Minibinder design review: DUF3127 domain-containing protein

The target is a DUF3127 domain-containing protein from the Bacteroidota/Chlorobiota group.

Target sequence: MSFEIKGKVLKILDEQTGASKNGEWKRKDFVIETAEAYPKKICFSLWNDKIKQLETEAVEIGDEVRVMFNVASREYNGKWYNDITAYQIDNITRKEQEKGGIISPQPENEIINFDILASEEQDDDLPF

Starting minibinder sequence: SKERRERLRALLAMREQMESMKRELPKDEKEFSEMLRDFERDMERFKNGDEAAFDNALATFLVYLQFYGEAAEEEEEAESQ

This is the structural model for those sequences.
């Protein structure tokens, strides 16, 4: 089953590695906290190439993220095995910063916009 | 809608899985019973049109899975002693 959920990043755990008959694997876990009335802590696993998303989405502790994940559950010999695997992360906090033009050498808003030059010089309703 | 039916089907499957998992662990685990009741409450809210209840129920299910994994590990350690 495939789902999505939002939350604030609480922890990013160390990468783990190992070997299997299919080659070497990498796993990196991270924990989010939901913003519900009763916040819940959920640990997701990123595997192999998906781990790169922490870097490409610039995920840091405290960021709000949307996690797309799968739940795979199997019952074997009377015991359940459950895997909560993230396959995509959207960094909501970082996305807001990028819309603000962080790459621009002008740290304040784009004052050179056409609207600013036209309306600010008139000074009709505002003290500025 | 098709999305709403798929979500309801998913919640019903989650509840069945939670019930099956509870049967495999010691019955005195009060936390499993509480989470299952919370899940069922949110599922009923979803059935009654509260769409936000889906995310609440989903979060409860994920916590339940994590708690089950911890309990299962503790049981294996106890048996190996």
């Amino acid at each position: 089953m495939s789902f999505e959920i939002k939350g604030k990043v609480l922890k990013i755990l160390d990468e783990q590695t190992g070997a299997s008959k299919n080659g070497e694997w990498k796993r990196k876990d991270f924990v989010i906290e939901t913003a519900e009335a009763y916040p819940k802590k959920i640990c997701f696993s990123l595997w192999n190439d998906k781990i790169k998303q922490l870097e490409t989405e610039a995920v840091e502790i405290g960021d709000e993220v949307r996690v797309m994940f799968n739940v795979a559950s199997r019952e074997y010999n009377g015991k359940w095995y459950n895997d909560i695997t993230a396959y995509q992360i959207d960094n909501i906090t970082r996305k807001e910063q990028e819309k603000g033009g962080i790459i621009s050498p002008q740290p304040e808003n784009e004052i050179i916009n056409f609207d600013i030059l036209a309306s600010e010089e008139q000074d009709d309703d505002l003290p500025f | 809608s098709k999305e709403r039916r798929e979500r309801l089907r998913a919640l019903l499957a989650m509840r069945e899985q939670m019930e099956s998992m509870k049967r495999e662990l010691p019955k005195d685990e009060k936390e499993f019973s509480e989470m299952l009741r919370d899940f069922e409450r949110d599922m009923e809210r979803f059935k009654n049109g509260d769409e936000a209840a889906f995310d609440n129920a989903l979060a409860t299910f994920l916590v339940y899975l994590q708690f089950y994994g911890e309990a299962a590990e503790e049981e294996e350690e106890a048996e190996s002693q």

All structures and binding outcomes here are computer predictions, not measurements.

1. In the starting binder, E24N/A59R sharply reduces predicted binding. Originally, Glu24 on binder helix 1 rests against target Gly78, near the like-charged Glu75, and Ala59 on helix 3 touches target Lys40. The variant has no reliable pose, but a bulky, positive arginine plausibly suits that lysine poorly. The start remains the incumbent, the best design so far.

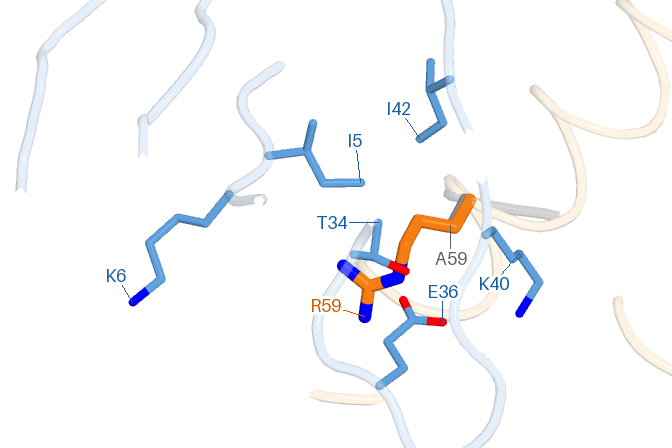
A59R overlaid on the earlier pose, with the old side chain gray, the new one orange, and target residues including Glu36, Lys40 and Ile42 blue. Only one of the repeated predictions is pictured each time, with dashes for its possible hydrogen bonds; some don't hold up in repeat predictions, and the text doesn't count them.

2. Predicted affinity for A59L/Q66R is severely compromised. Gln66 on binder helix 3 hydrogen-bonds to the backbone of target Lys41 and Cys43 and leans on Ile42. Arginine may not reproduce that geometry, and leucine may crowd the site of binder Ala59. With no dependable pose, neither explanation can be checked, and both mutations are dropped.

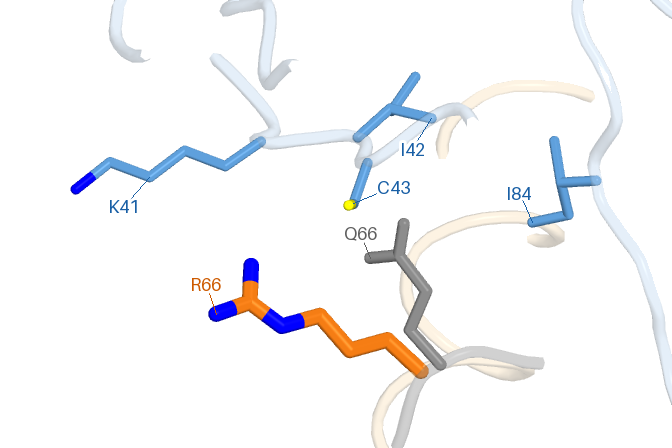
Q66R overlaid on the earlier pose beside target Lys41, Ile42 and Cys43.

3. The complex with the binder bearing N56S/Q66N is predicted to be tighter than with the incumbent. On binder helix 3, Ser56 hydrogen-bonds to target Glu36, which the asparagine only touched. The shorter binder Asn66 keeps the backbone bond to target Cys43 but gives up Lys41 and Ile42. Short polar groups may fit here more comfortably, though neither mutation is tested alone. Both carry forward.

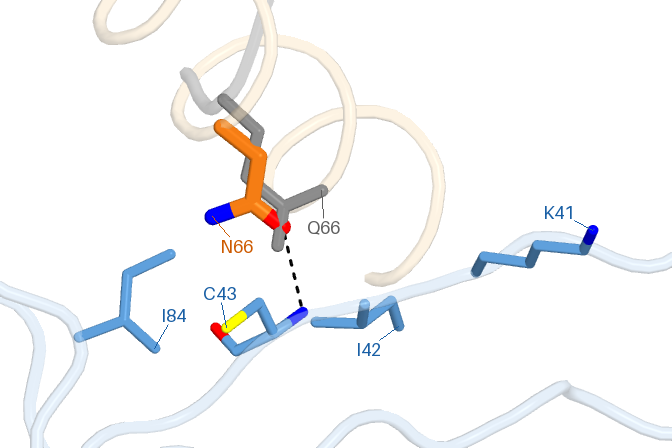
Q66N beside target Lys41, Ile42, Cys43 and Ile84.

4. Under E24P/F61A, predicted affinity goes down steeply. Binder Pro24 loses the contact with target Gly78, and Ala61 on helix 3 loses the phenylalanine's glancing touch on target Val71. Binder Met21 gains target Asn82, but binder Gln17, Phe54 and Leu58 stop packing against target Trp80, Phe3 and Phe69, respectively. Such scattered losses suggest a shifted binder, perhaps because proline distorts helix 1 or alanine leaves a cavity. The incumbent stays.

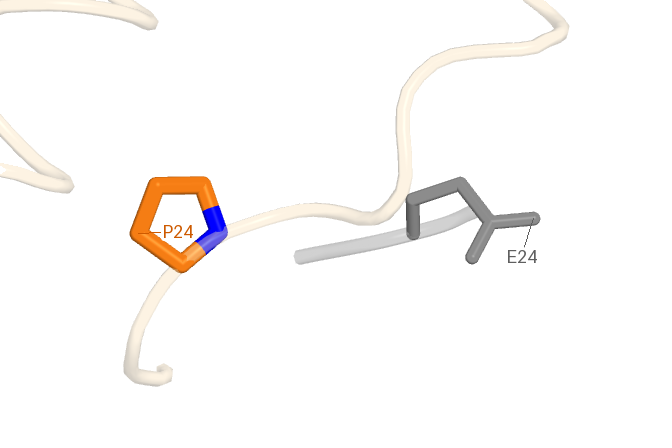
E24P with the old binder overlaid on the new pose and no target residue close enough to draw.

5. Relative to the incumbent, A10L/E24Q gives a roughly equivalent predicted binder. Leu10 on binder helix 1 touches target Phe3, as alanine did. Binder Gln24 removes the like-charge pairing, keeps target Gly78 and hydrogen-bonds to target Glu75 and Trp80. Meanwhile, binder Phe54 loses target Phe3, which may offset the new bonds. Neither mutation is kept.

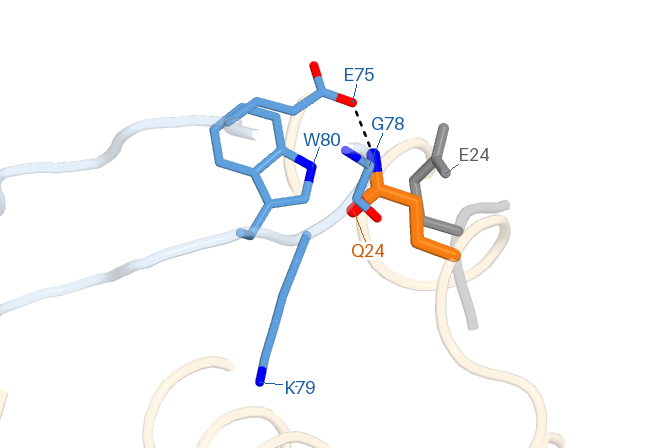
E24Q beside target Glu75, Gly78, Lys79 and Trp80.

6. In this binder, Q17S/E76Q reduces predicted binding. Gln17 on binder helix 1 hydrogen-bonds to target Ser73 and Asn82 and lies against Trp80, whereas serine seems too short to hold any contact. On binder helix 3, Glu76 packs against target Lys79, while its replacement only grazes Lys79 and Tyr81. Binder Phe61 settles onto target Val71, but binder Glu24 leaves target Gly78 and binder Tyr68 loses its bond to the target Trp80 backbone. The incumbent stands.

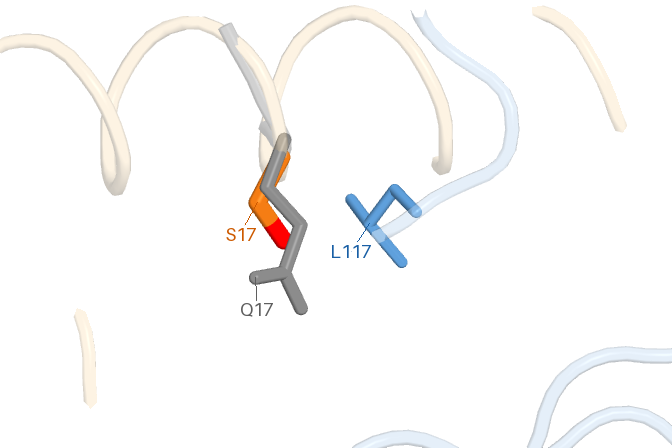
Q17S with the old binder overlaid on the new pose, near target Leu117.

7. Expected affinity for E24I/A59M is badly compromised. The mutations replace the binder residues touching target Gly78 and Lys40, and the variant cannot be placed reliably. Arginine, leucine and methionine at binder position 59 have now all accompanied large losses. This suggests limited room there, although each came with a second mutation. The pair is discarded.

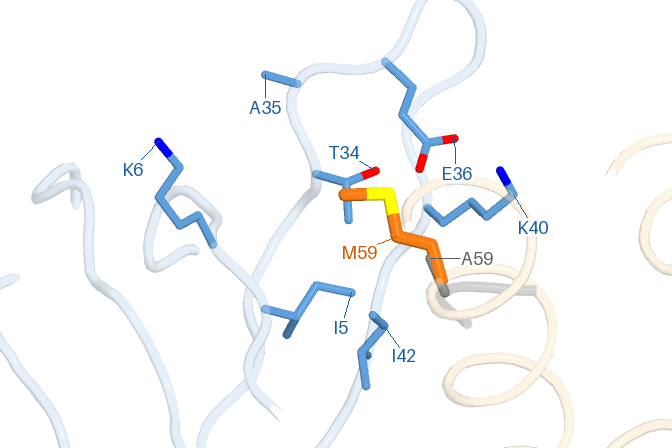
A59M overlaid on the earlier pose near target Thr34, Glu36, Lys40 and Ile42.

8. With M14P/L65P, the modelled complex is much looser than with the incumbent. Met14 on binder helix 1 normally covers target Phe3, and Leu65 on helix 3 meets target Asn82 and Ile84. No trustworthy pose emerges. Proline lacks the backbone hydrogen-bond donor a helix needs, so both contact helices may be disrupted. Neither mutation is retained.

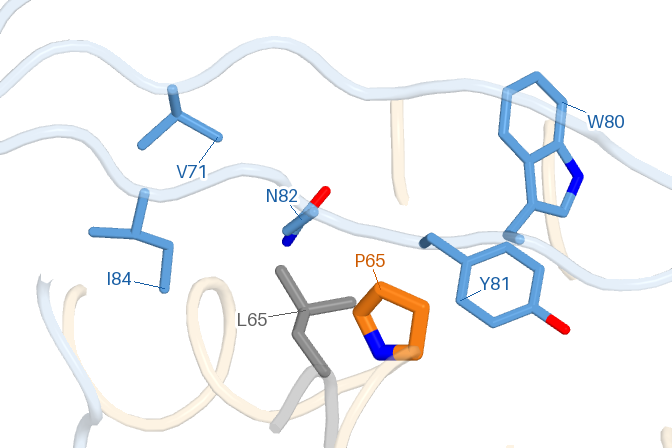
L65P near target Val71, Trp80, Asn82 and Ile84.

9. Under T60D/G69N, predicted affinity goes up. On binder helix 3, Thr60 only brushes target Lys40, whereas Asp60 packs against it and forms a salt bridge. Asp42 on binder helix 2 also pairs with that lysine. Binder Asn69 hydrogen-bonds to both the backbone and side chain of target Asn82, where glycine had no stable contact. These gains apparently outweigh the loss of binder Ala10's contact with target Phe3 and binder Gln17's bonds to target Ser73 and Asn82. Both mutations join the incumbent, their separate contributions unknown.

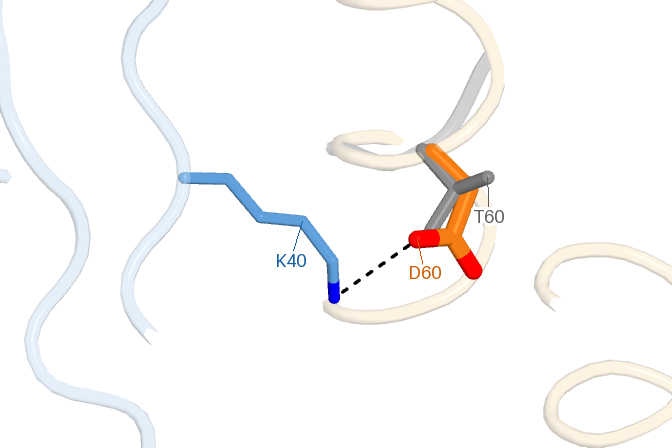
T60D beside target Lys40.

10. Relative to the incumbent, L58E/D60S makes a far poorer predicted binder, with no credible pose. Leu58 on binder helix 3 sits against target Phe3 and Phe69, where burying a glutamate would probably be costly. Serine at binder position 60 also cannot form the salt bridge to target Lys40. Earlier designs docked with a neutral threonine there, so suspicion falls more on L58E, though it is not isolated. Both are dropped.

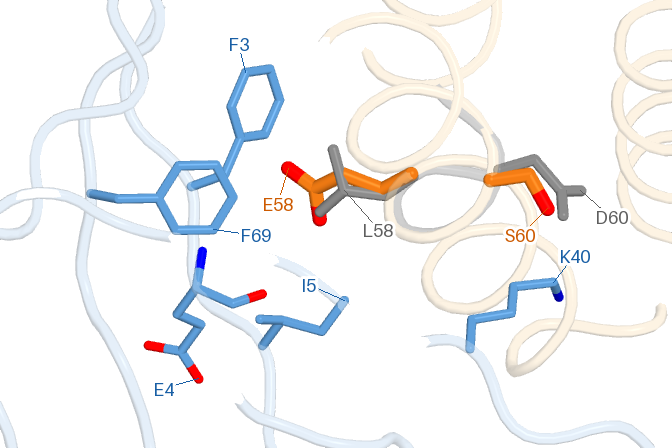
L58E/D60S overlaid on the earlier pose near target Phe3, Lys40 and Phe69.

11. In this binder, F54V/N66H greatly reduces computed binding and leaves the pose uncertain. Phe54 on binder helix 3 contacts target Phe3, and binder Asn66 bonds to the target Cys43 backbone. Valine may fall short of the aromatic partner, while a histidine ring may misalign the hydrogen bond. The incumbent is unchanged.

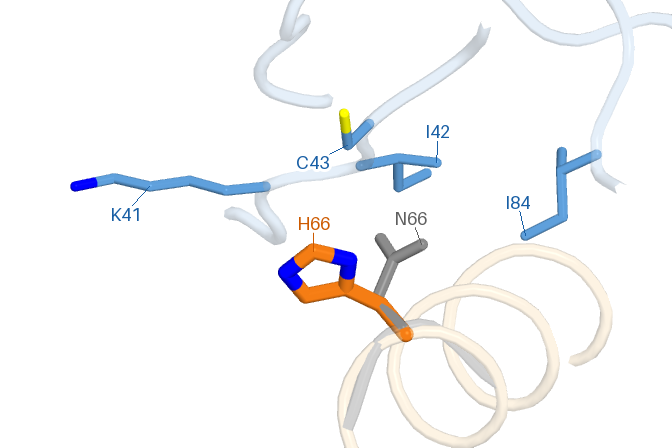
N66H overlaid on the earlier pose beside target Lys41, Ile42 and Cys43.

12. Predicted affinity for L62F/L65F is heavily compromised. Leu62 on binder helix 3 nestles among target Ile42, Phe44, Phe69 and Ile84, with binder Leu65 alongside on target Asn82 and Ile84. The variant has no reliable pose. Both replacements are hydrophobic, so the bulk and shape of the rings are the likelier problem. The leucines stay.

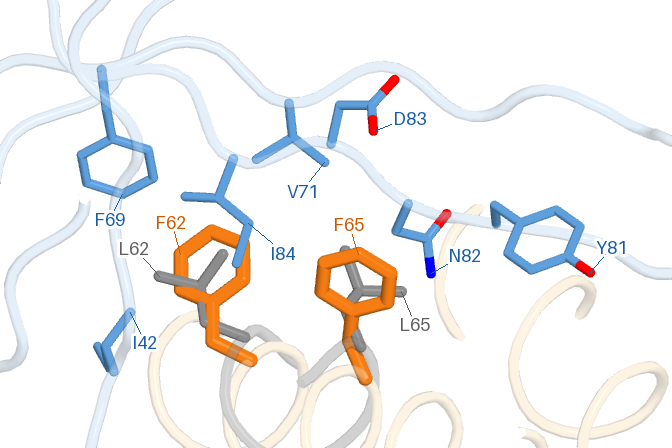
L62F/L65F near target Ile42, Phe69, Asn82 and Ile84.

13. The complex bearing Q17H/L62E is expected to be far looser than the incumbent's. Binder Gln17 rests on target Trp80, and binder Leu62 fills the hydrophobic patch around target Ile42 and Phe69. A carboxylate in that patch is the more obvious liability, but no dependable pose is found and histidine may contribute. Neither is adopted.

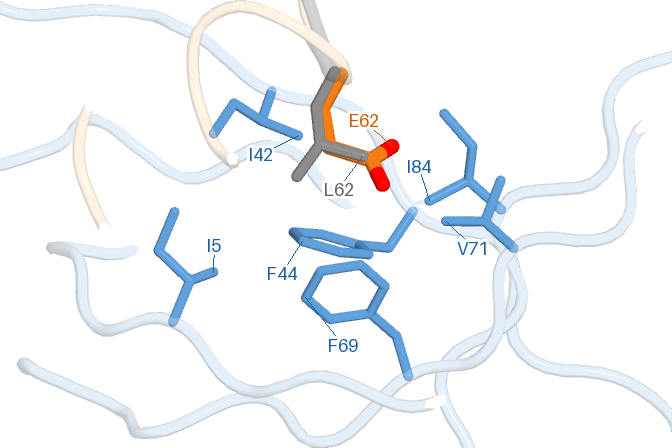
L62E overlaid on the earlier pose among target Ile42, Phe44, Phe69 and Ile84.

14. Under E24N/F61V, modelled affinity goes down. Neither new residue holds a target contact, so the packing against target Gly78 and the faint touch on Val71 disappear. Binder Ser20 also loses its hydrogen bond and packing with target Trp80. New contacts from binder Arg7 and Met14 to target Met1 and Phe114, respectively, apparently do not compensate, nor does removing the like charge near target Glu75. The incumbent holds.

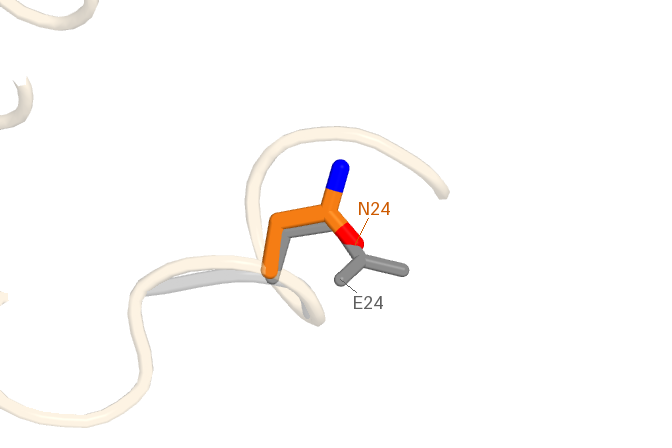
E24N with the old binder overlaid on the new pose and no target residue within drawing range.

15. Against the incumbent, S20V/L62V makes a poorer predicted binder. Val20 on binder helix 1 still touches target Trp80 but lacks serine's hydrogen bond. Binder Val62 keeps target Ile42, Phe69 and Ile84 but no longer reaches Phe44. Binder Leu58 gains target Ile5, and binder Phe61 and Leu65 gain target Val71, while binder Glu24 loses target Gly78. This repacking seems not to replace the missing hydroxyl and reach, and the variant is set aside.

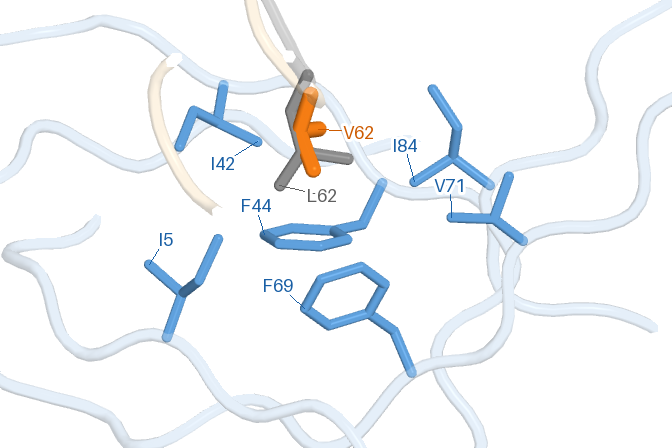
L62V among target Ile42, Phe44, Phe69 and Ile84.

16. In this binder, S20A/L62W strongly reduces predicted binding, leaving no convincing pose. Alanine cannot make binder Ser20's side-chain bond to target Trp80, and tryptophan probably overfills the space binder Leu62 occupies between target Ile42, Phe44, Phe69 and Ile84. That reading agrees with the earlier phenylalanine trial. Neither mutation is kept.

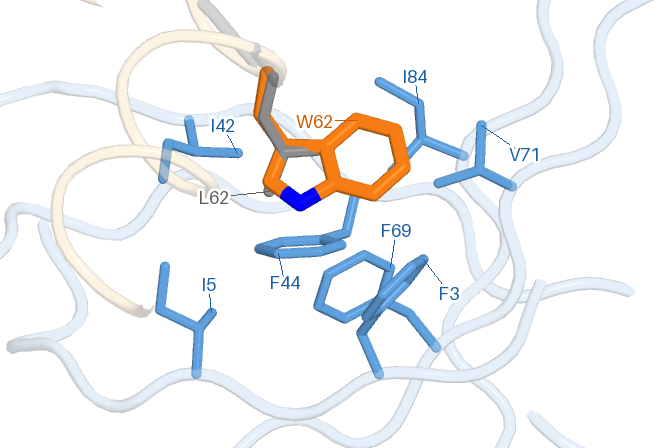
L62W overlaid on the earlier pose among target Ile42, Phe44, Phe69 and Ile84.

The best design overall carries N56S/T60D/Q66N/G69N. It is predicted to bind far better than the start, with a confidently modelled interface.

Final sequence: SKERRERLRALLAMREQMESMKRELPKDEKEFSEMLRDFERDMERFKNGDEAAFDSALADFLVYLNFYNEAAEEEEEAESQ

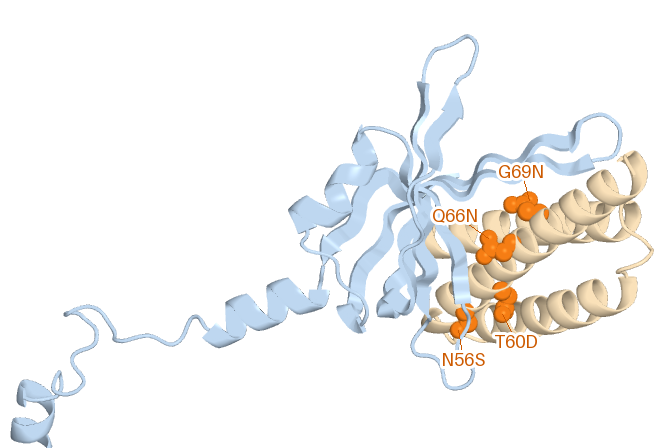
The final complex, with the target pale blue, the binder pale orange and the side chains of N56S/T60D/Q66N/G69N as orange spheres.

The predictions favor a closely fitted hydrophobic face on binder helix 3. Leucine at 62 suits the patch formed by target Ile42, Phe44, Phe69 and Ile84, flanked by binder Leu58 and Leu65, while binder Phe54 and Met14 cover target Phe3. Target Trp80 provides a second anchor, held by binder Gln17, Ser20, Met21 and Tyr68.

Around these anchors, the predictions favor short polar binder side chains: serine at 56 for target Glu36, aspartate at 60 and 42 for target Lys40, and asparagine at 66 and 69 for the strand backbone at target Cys43 and Asn82. They disfavor large residues at binder position 59, negative charge at 58 or 62, smaller or aromatic residues at 62, trimming Phe61, and proline in the contact helices. Every trial pairs two mutations, so each single-position preference remains an inference.